# Side-chain swaps in a nanobody against a Thermoanaerobacter antiterminator

The target is a transcriptional antiterminator from Thermoanaerobacter, possibly a single domain of it.

Target sequence: MYRVIKVLNNNVCMAKDDKNVECIVVGKGIGFGKRPGDIIEEDKLEKIFYVQEDVNKIKFSELMEKIRGDVIGIAEEIIAMAERIKSKKLNEHIHIALADHIAFAIERINMGIEIKTLLI

Starting nanobody, numbered sequentially along the chain: DVQLQASGGGSVQAGGSLRLSCVASQNLSDNAQVGWYRQVPGSQRERVALIRGDYIAYAGSVEGRFTISRDNAKNSIYLQMNNLKPEDSAVYYCRAIQYYSYWGQGTQVTVSS

Predicted complex (target, then binder):
Amino acid sequence: MYRVIKVLNNNVCMAKDDKNVECIVVGKGIGFGKRPGDIIEEDKLEKIFYVQEDVNKIKFSELMEKIRGDVIGIAEEIIAMAERIKSKKLNEHIHIALADHIAFAIERINMGIEIKTLLI
Amino acid sequence: DVQLQASGGGSVQAGGSLRLSCVASQNLSDNAQVGWYRQVPGSQRERVALIRGDYIAYAGSVEGRFTISRDNAKNSIYLQMNNLKPEDSAVYYCRAIQYYSYWGQGTQVTVSS
């Protein structure tokens, strides 16, 4: 069984498995109405990610502290879709890199809106 | 997409044994999660057993009686069911999670008292 650590969005959670190993669970509605400590409905489970390299676990933990959960959730949905479409495992670093790039892009857009507003 | 074909169900007296087989349409990596689930009419599917790499887990109700295994050369997943009880009667489904989650069509197991 998988126990929720954090809900990232309606379709993505951080969870722990039966061996207390952290994973990312993806599936339609898998996070909806869930709270930390709740059990994942396994019929909704479409994809599981395990971050195996210790350096990447640390980087992902740091990412979770500085980037909104919903942004990380969007990145994980994109990675799951890409792996399904390509039938290919992507590099483990993508879990950090993609979320970081999306967050950076959002920040750049918001700064552009603020600059335009000041000039009016 | 992966197609899964489950077989080996049937009727058996309580205390008997059955071996379920599930053949995948393509190779699954060692890190793909494979498992067996079961369902009685009107209930949710429950997990019976899973394998992911070296990790194996069982439902408490079947631990010590059931053994999950896989044979990568045959693209096959097995469930050896020993000391069967009437409560074990259900449709058994194999499942594989690799790049997506895929289900077999199920095989009926009936255990009479």

All structures and binding outcomes here come from computation, not experiment.

## Tyr99Asn and Ser101Asn

Problem: How does the nanobody fare with Tyr99Asn and Ser101Asn in CDR3?

Solution: It is predicted to bind far worse than the starting design, which remains the incumbent. Tyr99 lies against target Glu83, Ser87, Lys88 and Lys89, while Ser101 hydrogen-bonds backbone to backbone with target Glu46. The candidate has no reliable pose, and the swaps' effects cannot be separated.

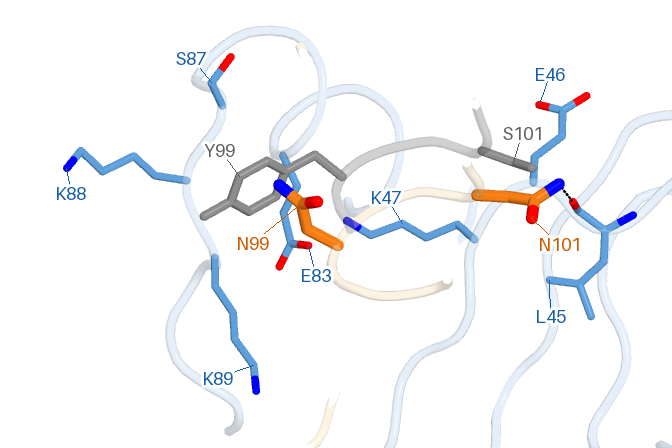
Tyr99Asn and Ser101Asn near target Glu46, Glu83 and Lys89, with old side chains gray, new ones orange and target residues blue. Here and below, any dashes link polar atoms that lie close in one sampled model; a bond that most other predictions lack is treated as absent in the text.

## Tyr100Asn and Ser101Tyr

Problem: What do Tyr100Asn and Ser101Tyr do in CDR3?

Solution: The candidate ranks far lower. Tyr100 touches target Glu46 and Arg84, whereas the smaller asparagine keeps only Arg84. Tyr101 rests against Glu46 without the backbone hydrogen bond. Either loss could matter.

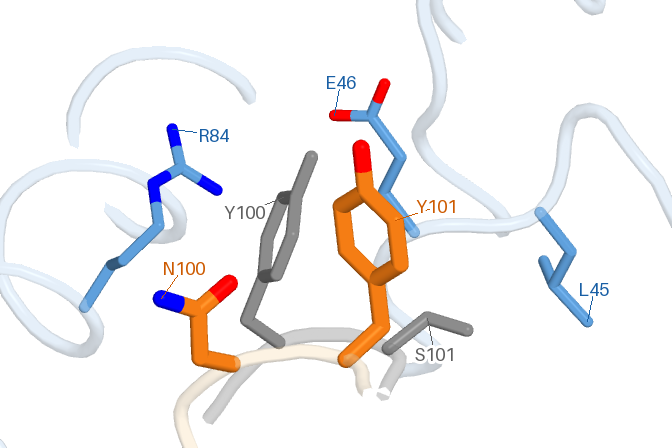
Tyr100Asn and Ser101Tyr beside target Leu45, Glu46 and Arg84.

## Leu50Val and Ser101Arg

Problem: Does pairing Leu50Val in CDR2 with Ser101Arg in CDR3 help?

Solution: The candidate is a far poorer predicted binder. Leu50 has no steady target contact to lose, and arginine may be too bulky where Ser101 meets target Glu46. With the pose uncertain, that remains a guess.

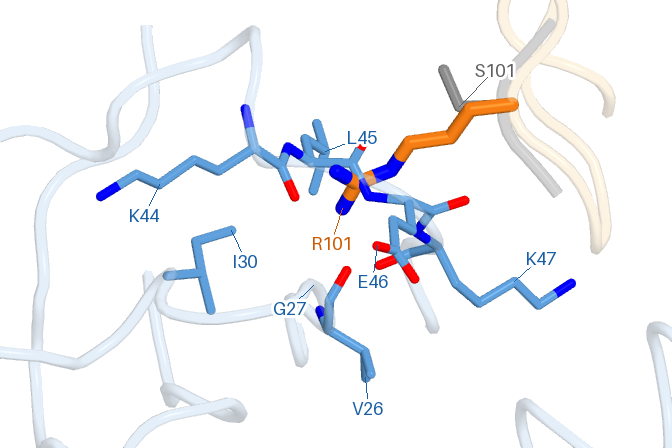
Ser101Arg, laid onto the earlier pose, near target Lys44, Leu45, Glu46 and Lys47.

## Tyr100Glu

Problem: How does Tyr100Glu in CDR3 fare alone?

Solution: It scores far below the incumbent, with no dependable pose. Glutamate could in principle pair with target Arg84, but it removes the ring and brings negative charge near target Glu46. The site probably prefers a broad aromatic surface.

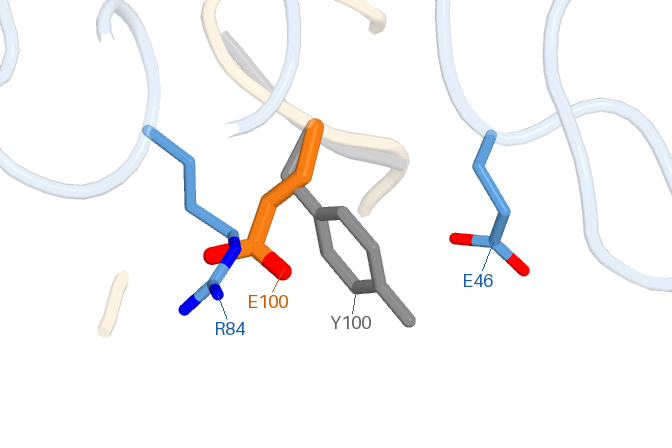
Tyr100Glu beside target Glu46 and Arg84.

## Arg52Tyr and Tyr100Trp

Problem: What follows from Arg52Tyr in CDR2 with Tyr100Trp in CDR3?

Solution: The candidate is predicted to bind better and becomes the incumbent, carrying both swaps forward. Arg52 forms a salt bridge with target Asp17 and a hydrogen bond with target Tyr50. Tyr52 hydrogen-bonds to both, lies against target Asp17 and Lys19, and adds a backbone hydrogen bond to Lys19. Trp100 leaves target Glu46 and spreads its larger ring across Lys47 and the helix residues Ala80, Glu83 and Arg84.

The pose shifts too: binder Leu50 reaches target Asp18, while binder Arg47 loses its salt bridge to target Glu42. This comparison cannot divide the credit between the swaps.

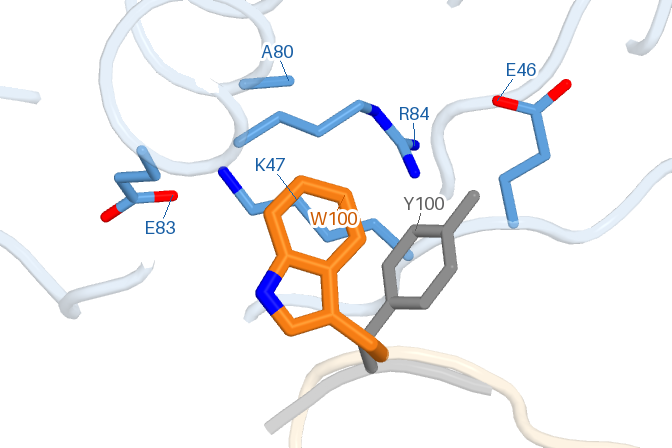
Tyr100Trp near target Lys47, Ala80, Glu83 and Arg84, with the old binder laid onto the new pose.

## Tyr55Gln and Tyr99Lys

Problem: Where do Tyr55Gln in CDR2 and Tyr99Lys in CDR3 leave the design?

Solution: It ranks far lower and cannot be placed reliably. In the incumbent, Tyr55 covers target Asp18 and Lys19, and Tyr99 hydrogen-bonds to target Lys47 and Glu83 while touching Phe49 and Lys89. The nearby lysines may repel Lys99, though losing the Tyr55 ring could also be responsible.

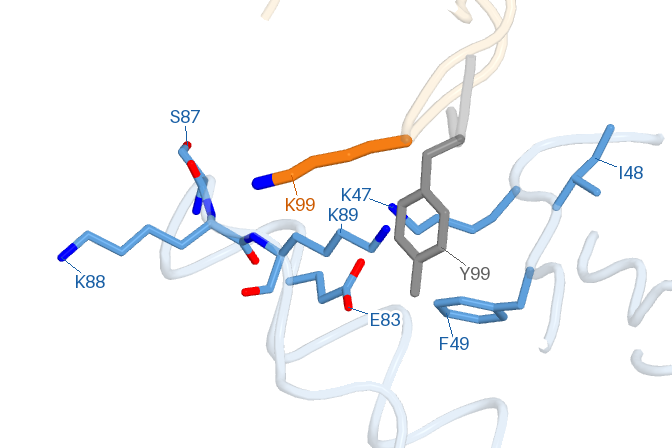
Tyr99Lys near target Lys47, Phe49, Glu83 and Lys89.

## Tyr99Phe

Problem: What is the effect of Tyr99Phe in CDR3?

Solution: The candidate is predicted to bind far worse, and its pose is uncertain. Phenylalanine keeps the ring but lacks the hydroxyl for hydrogen bonding to target Lys47 and Glu83. This charged patch appears to need a polar partner.

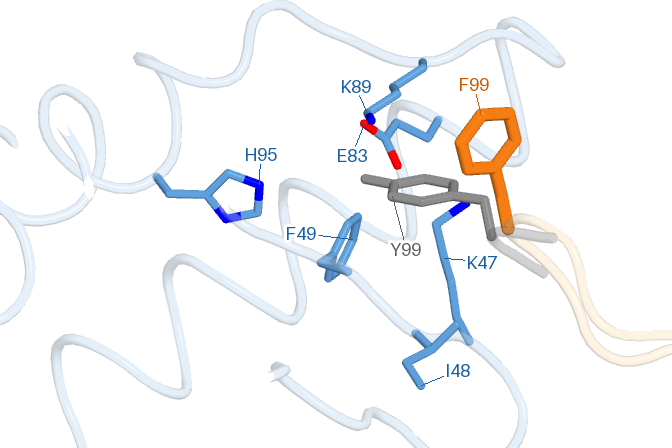
Tyr99Phe near target Lys47, Phe49, Glu83 and Lys89.

## Tyr52Lys and Arg95Asn

Problem: How do Tyr52Lys in CDR2 and Arg95Asn in CDR3 compare with the incumbent?

Solution: Together they score far below it. Lys52 forms a salt bridge with target Asp17 and keeps the hydrogen bond to target Tyr50, but drops Lys19. Arg95 pairs with target Glu42 and hydrogen-bonds to the backbone of Glu42 and Leu45; the short, neutral asparagine holds nothing steadily. Both losses may contribute.

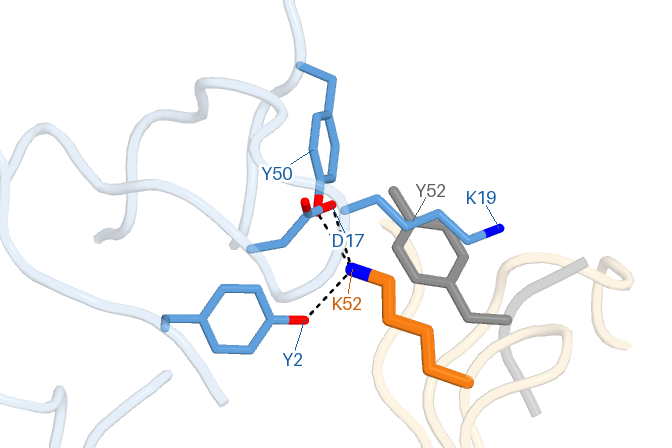
Tyr52Lys near target Asp17, Lys19 and Tyr50.

## Tyr55Ser

Problem: What does Tyr55Ser do in CDR2?

Solution: It makes a far poorer predicted binder, with no settled pose. Serine keeps a hydroxyl but is probably too small to cover target Asp18 and Lys19 as the ring does.

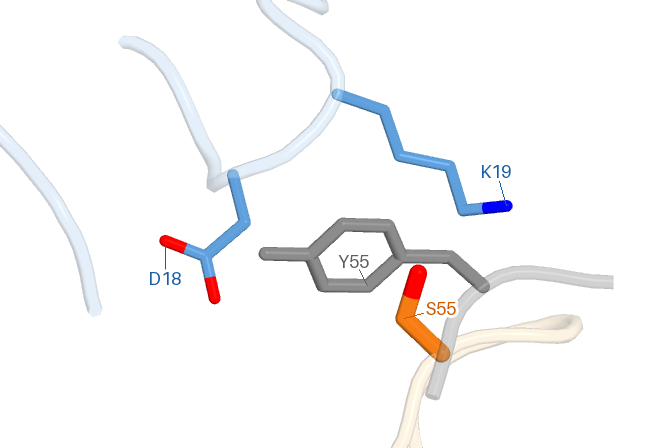
Tyr55Ser beside target Asp18 and Lys19.

## Tyr52Phe

Problem: How does Tyr52Phe in CDR2 rank?

Solution: It ranks far lower, without a trustworthy pose. Only the hydroxyl is removed, which suggests that the hydrogen bonds to target Asp17 and Tyr50 matter and that a ring alone is insufficient.

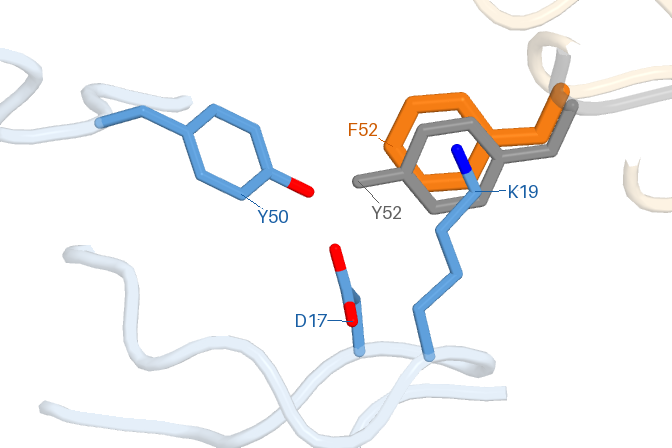
Tyr52Phe near target Asp17, Lys19 and Tyr50.

## Tyr52Arg

Problem: What happens when Tyr52Arg restores the original CDR2 residue?

Solution: The candidate scores far below the incumbent. Arginine regains its salt bridge with target Asp17 and still bonds to target Tyr50, but the Lys19 contacts vanish, as does binder Leu50's contact with target Asp18. Since Trp100 stays, this isolates the value of Tyr52, probably its ability to combine hydrogen bonding with contact along Lys19.

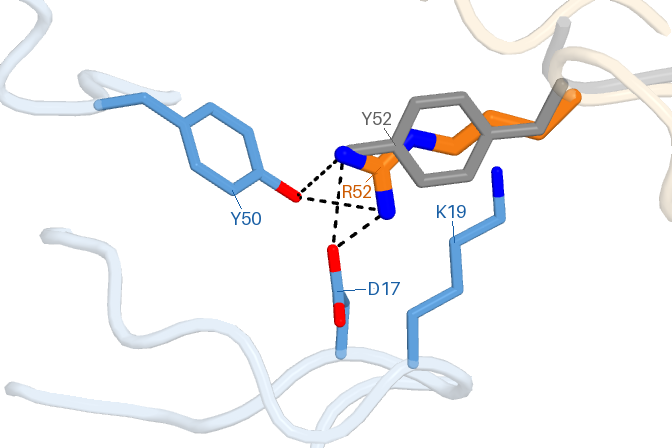
Tyr52Arg near target Asp17, Lys19 and Tyr50.

## Asp54Arg and Tyr99Phe

Problem: What comes of Asp54Arg in CDR2 alongside Tyr99Phe in CDR3?

Solution: The candidate is predicted to bind far worse and has no reliable placement. Asp54 only grazes target Lys19, and Phe99 again lacks the hydroxyl for target Lys47 and Glu83. Tyr99Phe alone already costs heavily, so this shows only that arginine does not rescue it.

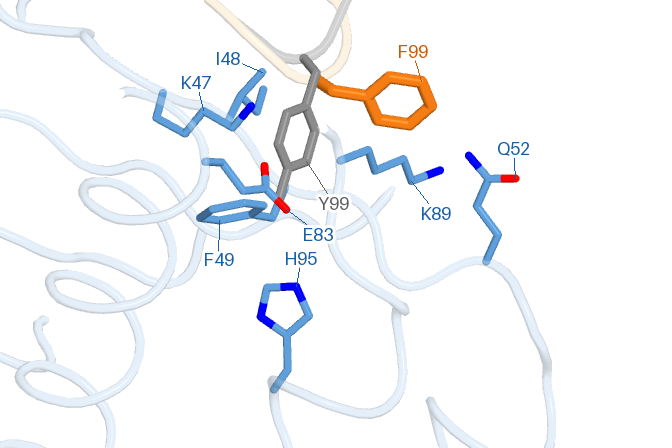
Tyr99Phe near target Lys47, Ile48, Glu83 and Lys89.

## Tyr52Leu and Ile97Tyr

Problem: Do Tyr52Leu in CDR2 and Ile97Tyr in CDR3 suit the target?

Solution: The pair ranks far lower, and the pose is unresolved. Leucine's side chain cannot hydrogen-bond to target Asp17 or Tyr50, and tyrosine may crowd the spot where Ile97 meets target Ile48. Neither explanation is tested separately here.

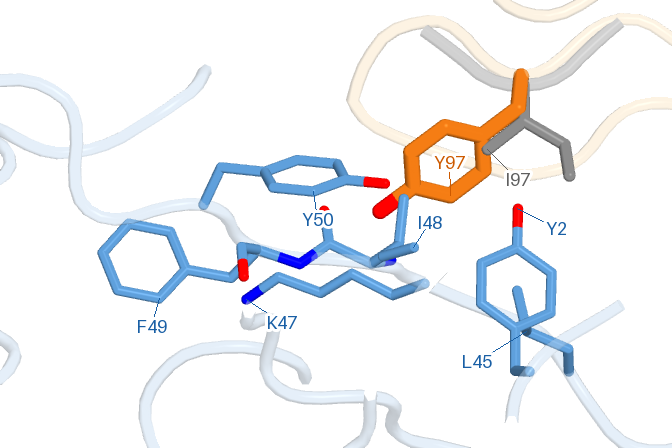
Ile97Tyr, laid onto the earlier pose, near target Leu45, Ile48 and Tyr50.

## Leu50Met and Trp100Gln

Problem: How does the design respond to Leu50Met in CDR2 and Trp100Gln in CDR3?

Solution: It becomes a far poorer predicted binder, with an uncertain pose. Methionine alters the side chain touching target Asp18, and glutamine removes the ring covering target Lys47, Ala80, Glu83 and Arg84. The ring seems the larger loss, but the swaps are confounded.

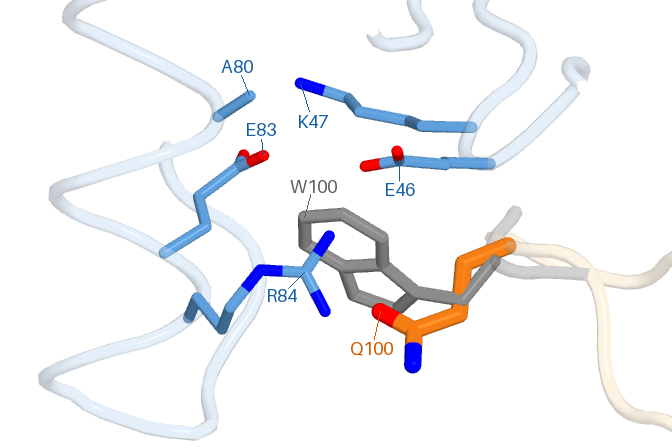
Trp100Gln, laid onto the earlier pose, near target Lys47, Ala80, Glu83 and Arg84.

## Tyr99Glu

Problem: What is the effect of Tyr99Glu in CDR3?

Solution: The candidate ranks higher and becomes the incumbent, so Glu99 is carried forward. It gives up tyrosine's contact with target Phe49 and hydrogen bond to Glu83, but forms salt bridges with target Lys47 and Lys89 and keeps the backbone hydrogen bond to Ile48. Pairing with the lysines apparently outweighs the like charge of nearby Glu83. Given the phenylalanine result, polar bonding seems to matter more here than a ring.

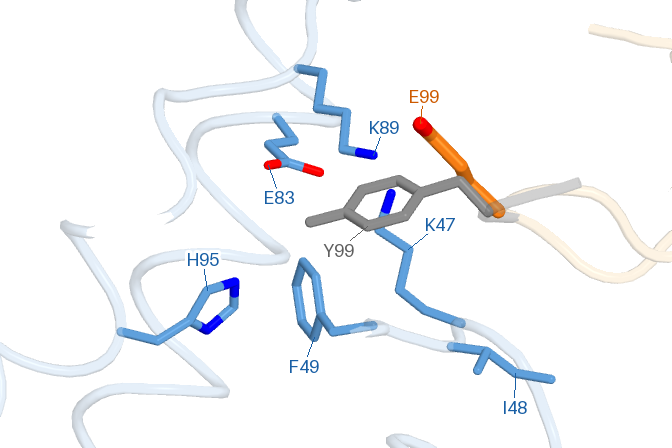
Tyr99Glu near target Lys47, Ile48, Glu83 and Lys89.

## Tyr52Asn

Problem: How does Tyr52Asn in CDR2 fare?

Solution: It is predicted to bind worse than the incumbent. Asparagine still touches target Lys19 but loses the hydrogen bonds, including those to target Asp17 and Tyr50. Although polar, it is probably too short to reach them.

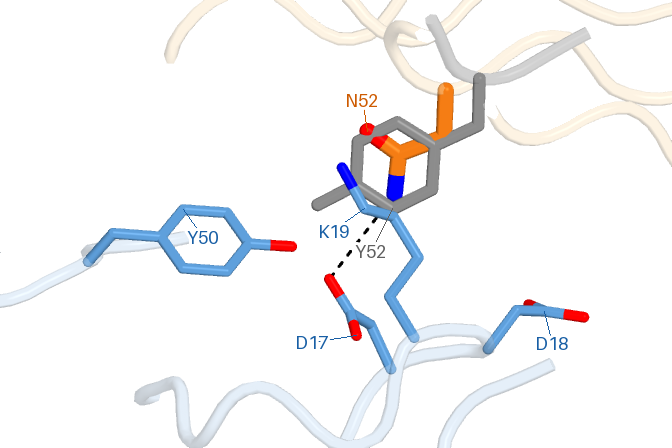
Tyr52Asn near target Asp17, Lys19 and Tyr50.

## Leu50Trp and Gly53Tyr

Problem: What do Leu50Trp and Gly53Tyr do in CDR2?

Solution: The candidate scores far below the incumbent and lacks a dependable pose. Leu50 rests against target Asp18, and Gly53 only brushes target Lys19. The large rings may crowd this loop, or losing glycine may strain CDR2; the contacts do not settle it.

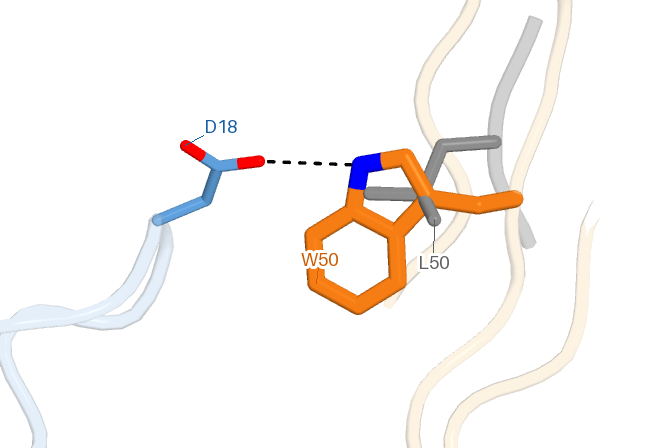
Leu50Trp beside target Asp18.

## Trp100Tyr

Problem: What happens when Trp100Tyr restores the original CDR3 residue?

Solution: The candidate ranks far lower. Tyrosine still touches target Lys47 and Arg84 and adds a hydrogen bond to the Arg84 backbone, but misses Ala80. Binder Ile97 also loses target Ile48, and binder Glu99 loses its salt bridge to target Lys47. The larger tryptophan appears both to fill its own site and to position its neighbors.

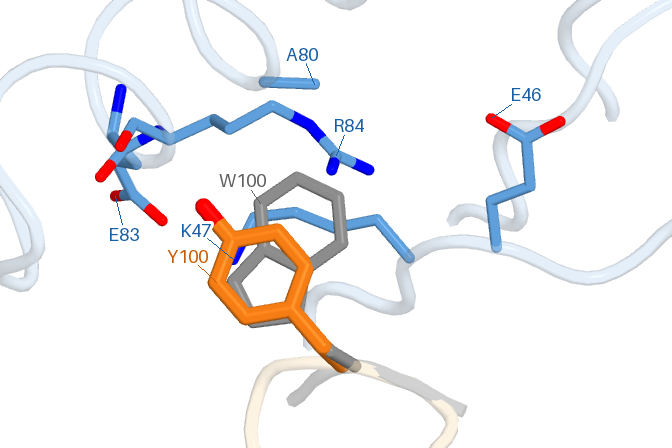
Trp100Tyr near target Lys47, Ala80 and Arg84.

## Tyr55Arg and Arg95Leu

Problem: How do Tyr55Arg in CDR2 and Arg95Leu in CDR3 turn out?

Solution: The candidate is a far poorer predicted binder. Arg55 makes no steady contact where tyrosine covers target Asp18 and Lys19. Leu95 only skims target Glu42, without arginine's salt bridge or hydrogen bond. The pose shifts, and binder Gln33 loses its hydrogen bonds to target Tyr2 and Tyr50. Either swap could be responsible.

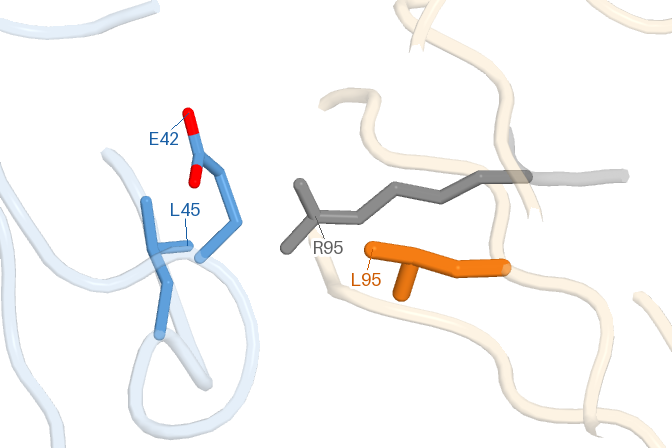
Arg95Leu beside target Glu42 and Leu45.

## The resulting nanobody

The best design overall carries Arg52Tyr, Tyr99Glu and Tyr100Trp. It ranks far higher than the start, and its interface is modelled with confidence.

Final sequence: DVQLQASGGGSVQAGGSLRLSCVASQNLSDNAQVGWYRQVPGSQRERVALIYGDYIAYAGSVEGRFTISRDNAKNSIYLQMNNLKPEDSAVYYCRAIQEWSYWGQGTQVTVSS

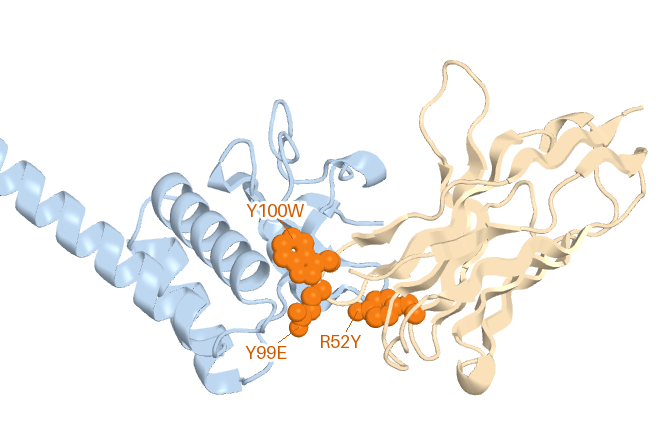
The final complex, with the target pale blue, the binder pale orange and side chains that differ from the start as orange spheres.

## What the predictions favor

In CDR2, the predictions favor tyrosine at binder position 52, long and polar enough to bond to target Asp17 and Tyr50 while lying against Lys19. They also favor keeping Tyr55 over target Asp18 and Lys19. In CDR3, they favor glutamate at 99 between target Lys47 and Lys89, and tryptophan at 100 against target Lys47, Ala80 and Arg84.

Binder Arg95 at target Glu42, Ile97 at Ile48, Ser101 at Glu46 and Leu50 at Asp18 look worth keeping, though they change only in paired swaps. Binder Gln33 bonds to target Tyr2 and Tyr50, and framework Arg45 and Arg47 pair with target Asp43 and Asp18, but none of these is varied.

The predictions argue against removing the hydroxyl at binder position 52, a bare hydrophobic ring at 99, and smaller side chains at 55 or 100. A salt bridge is no guarantee: it accompanies a predicted gain at 99, yet ranks far below tyrosine's combined contacts at 52.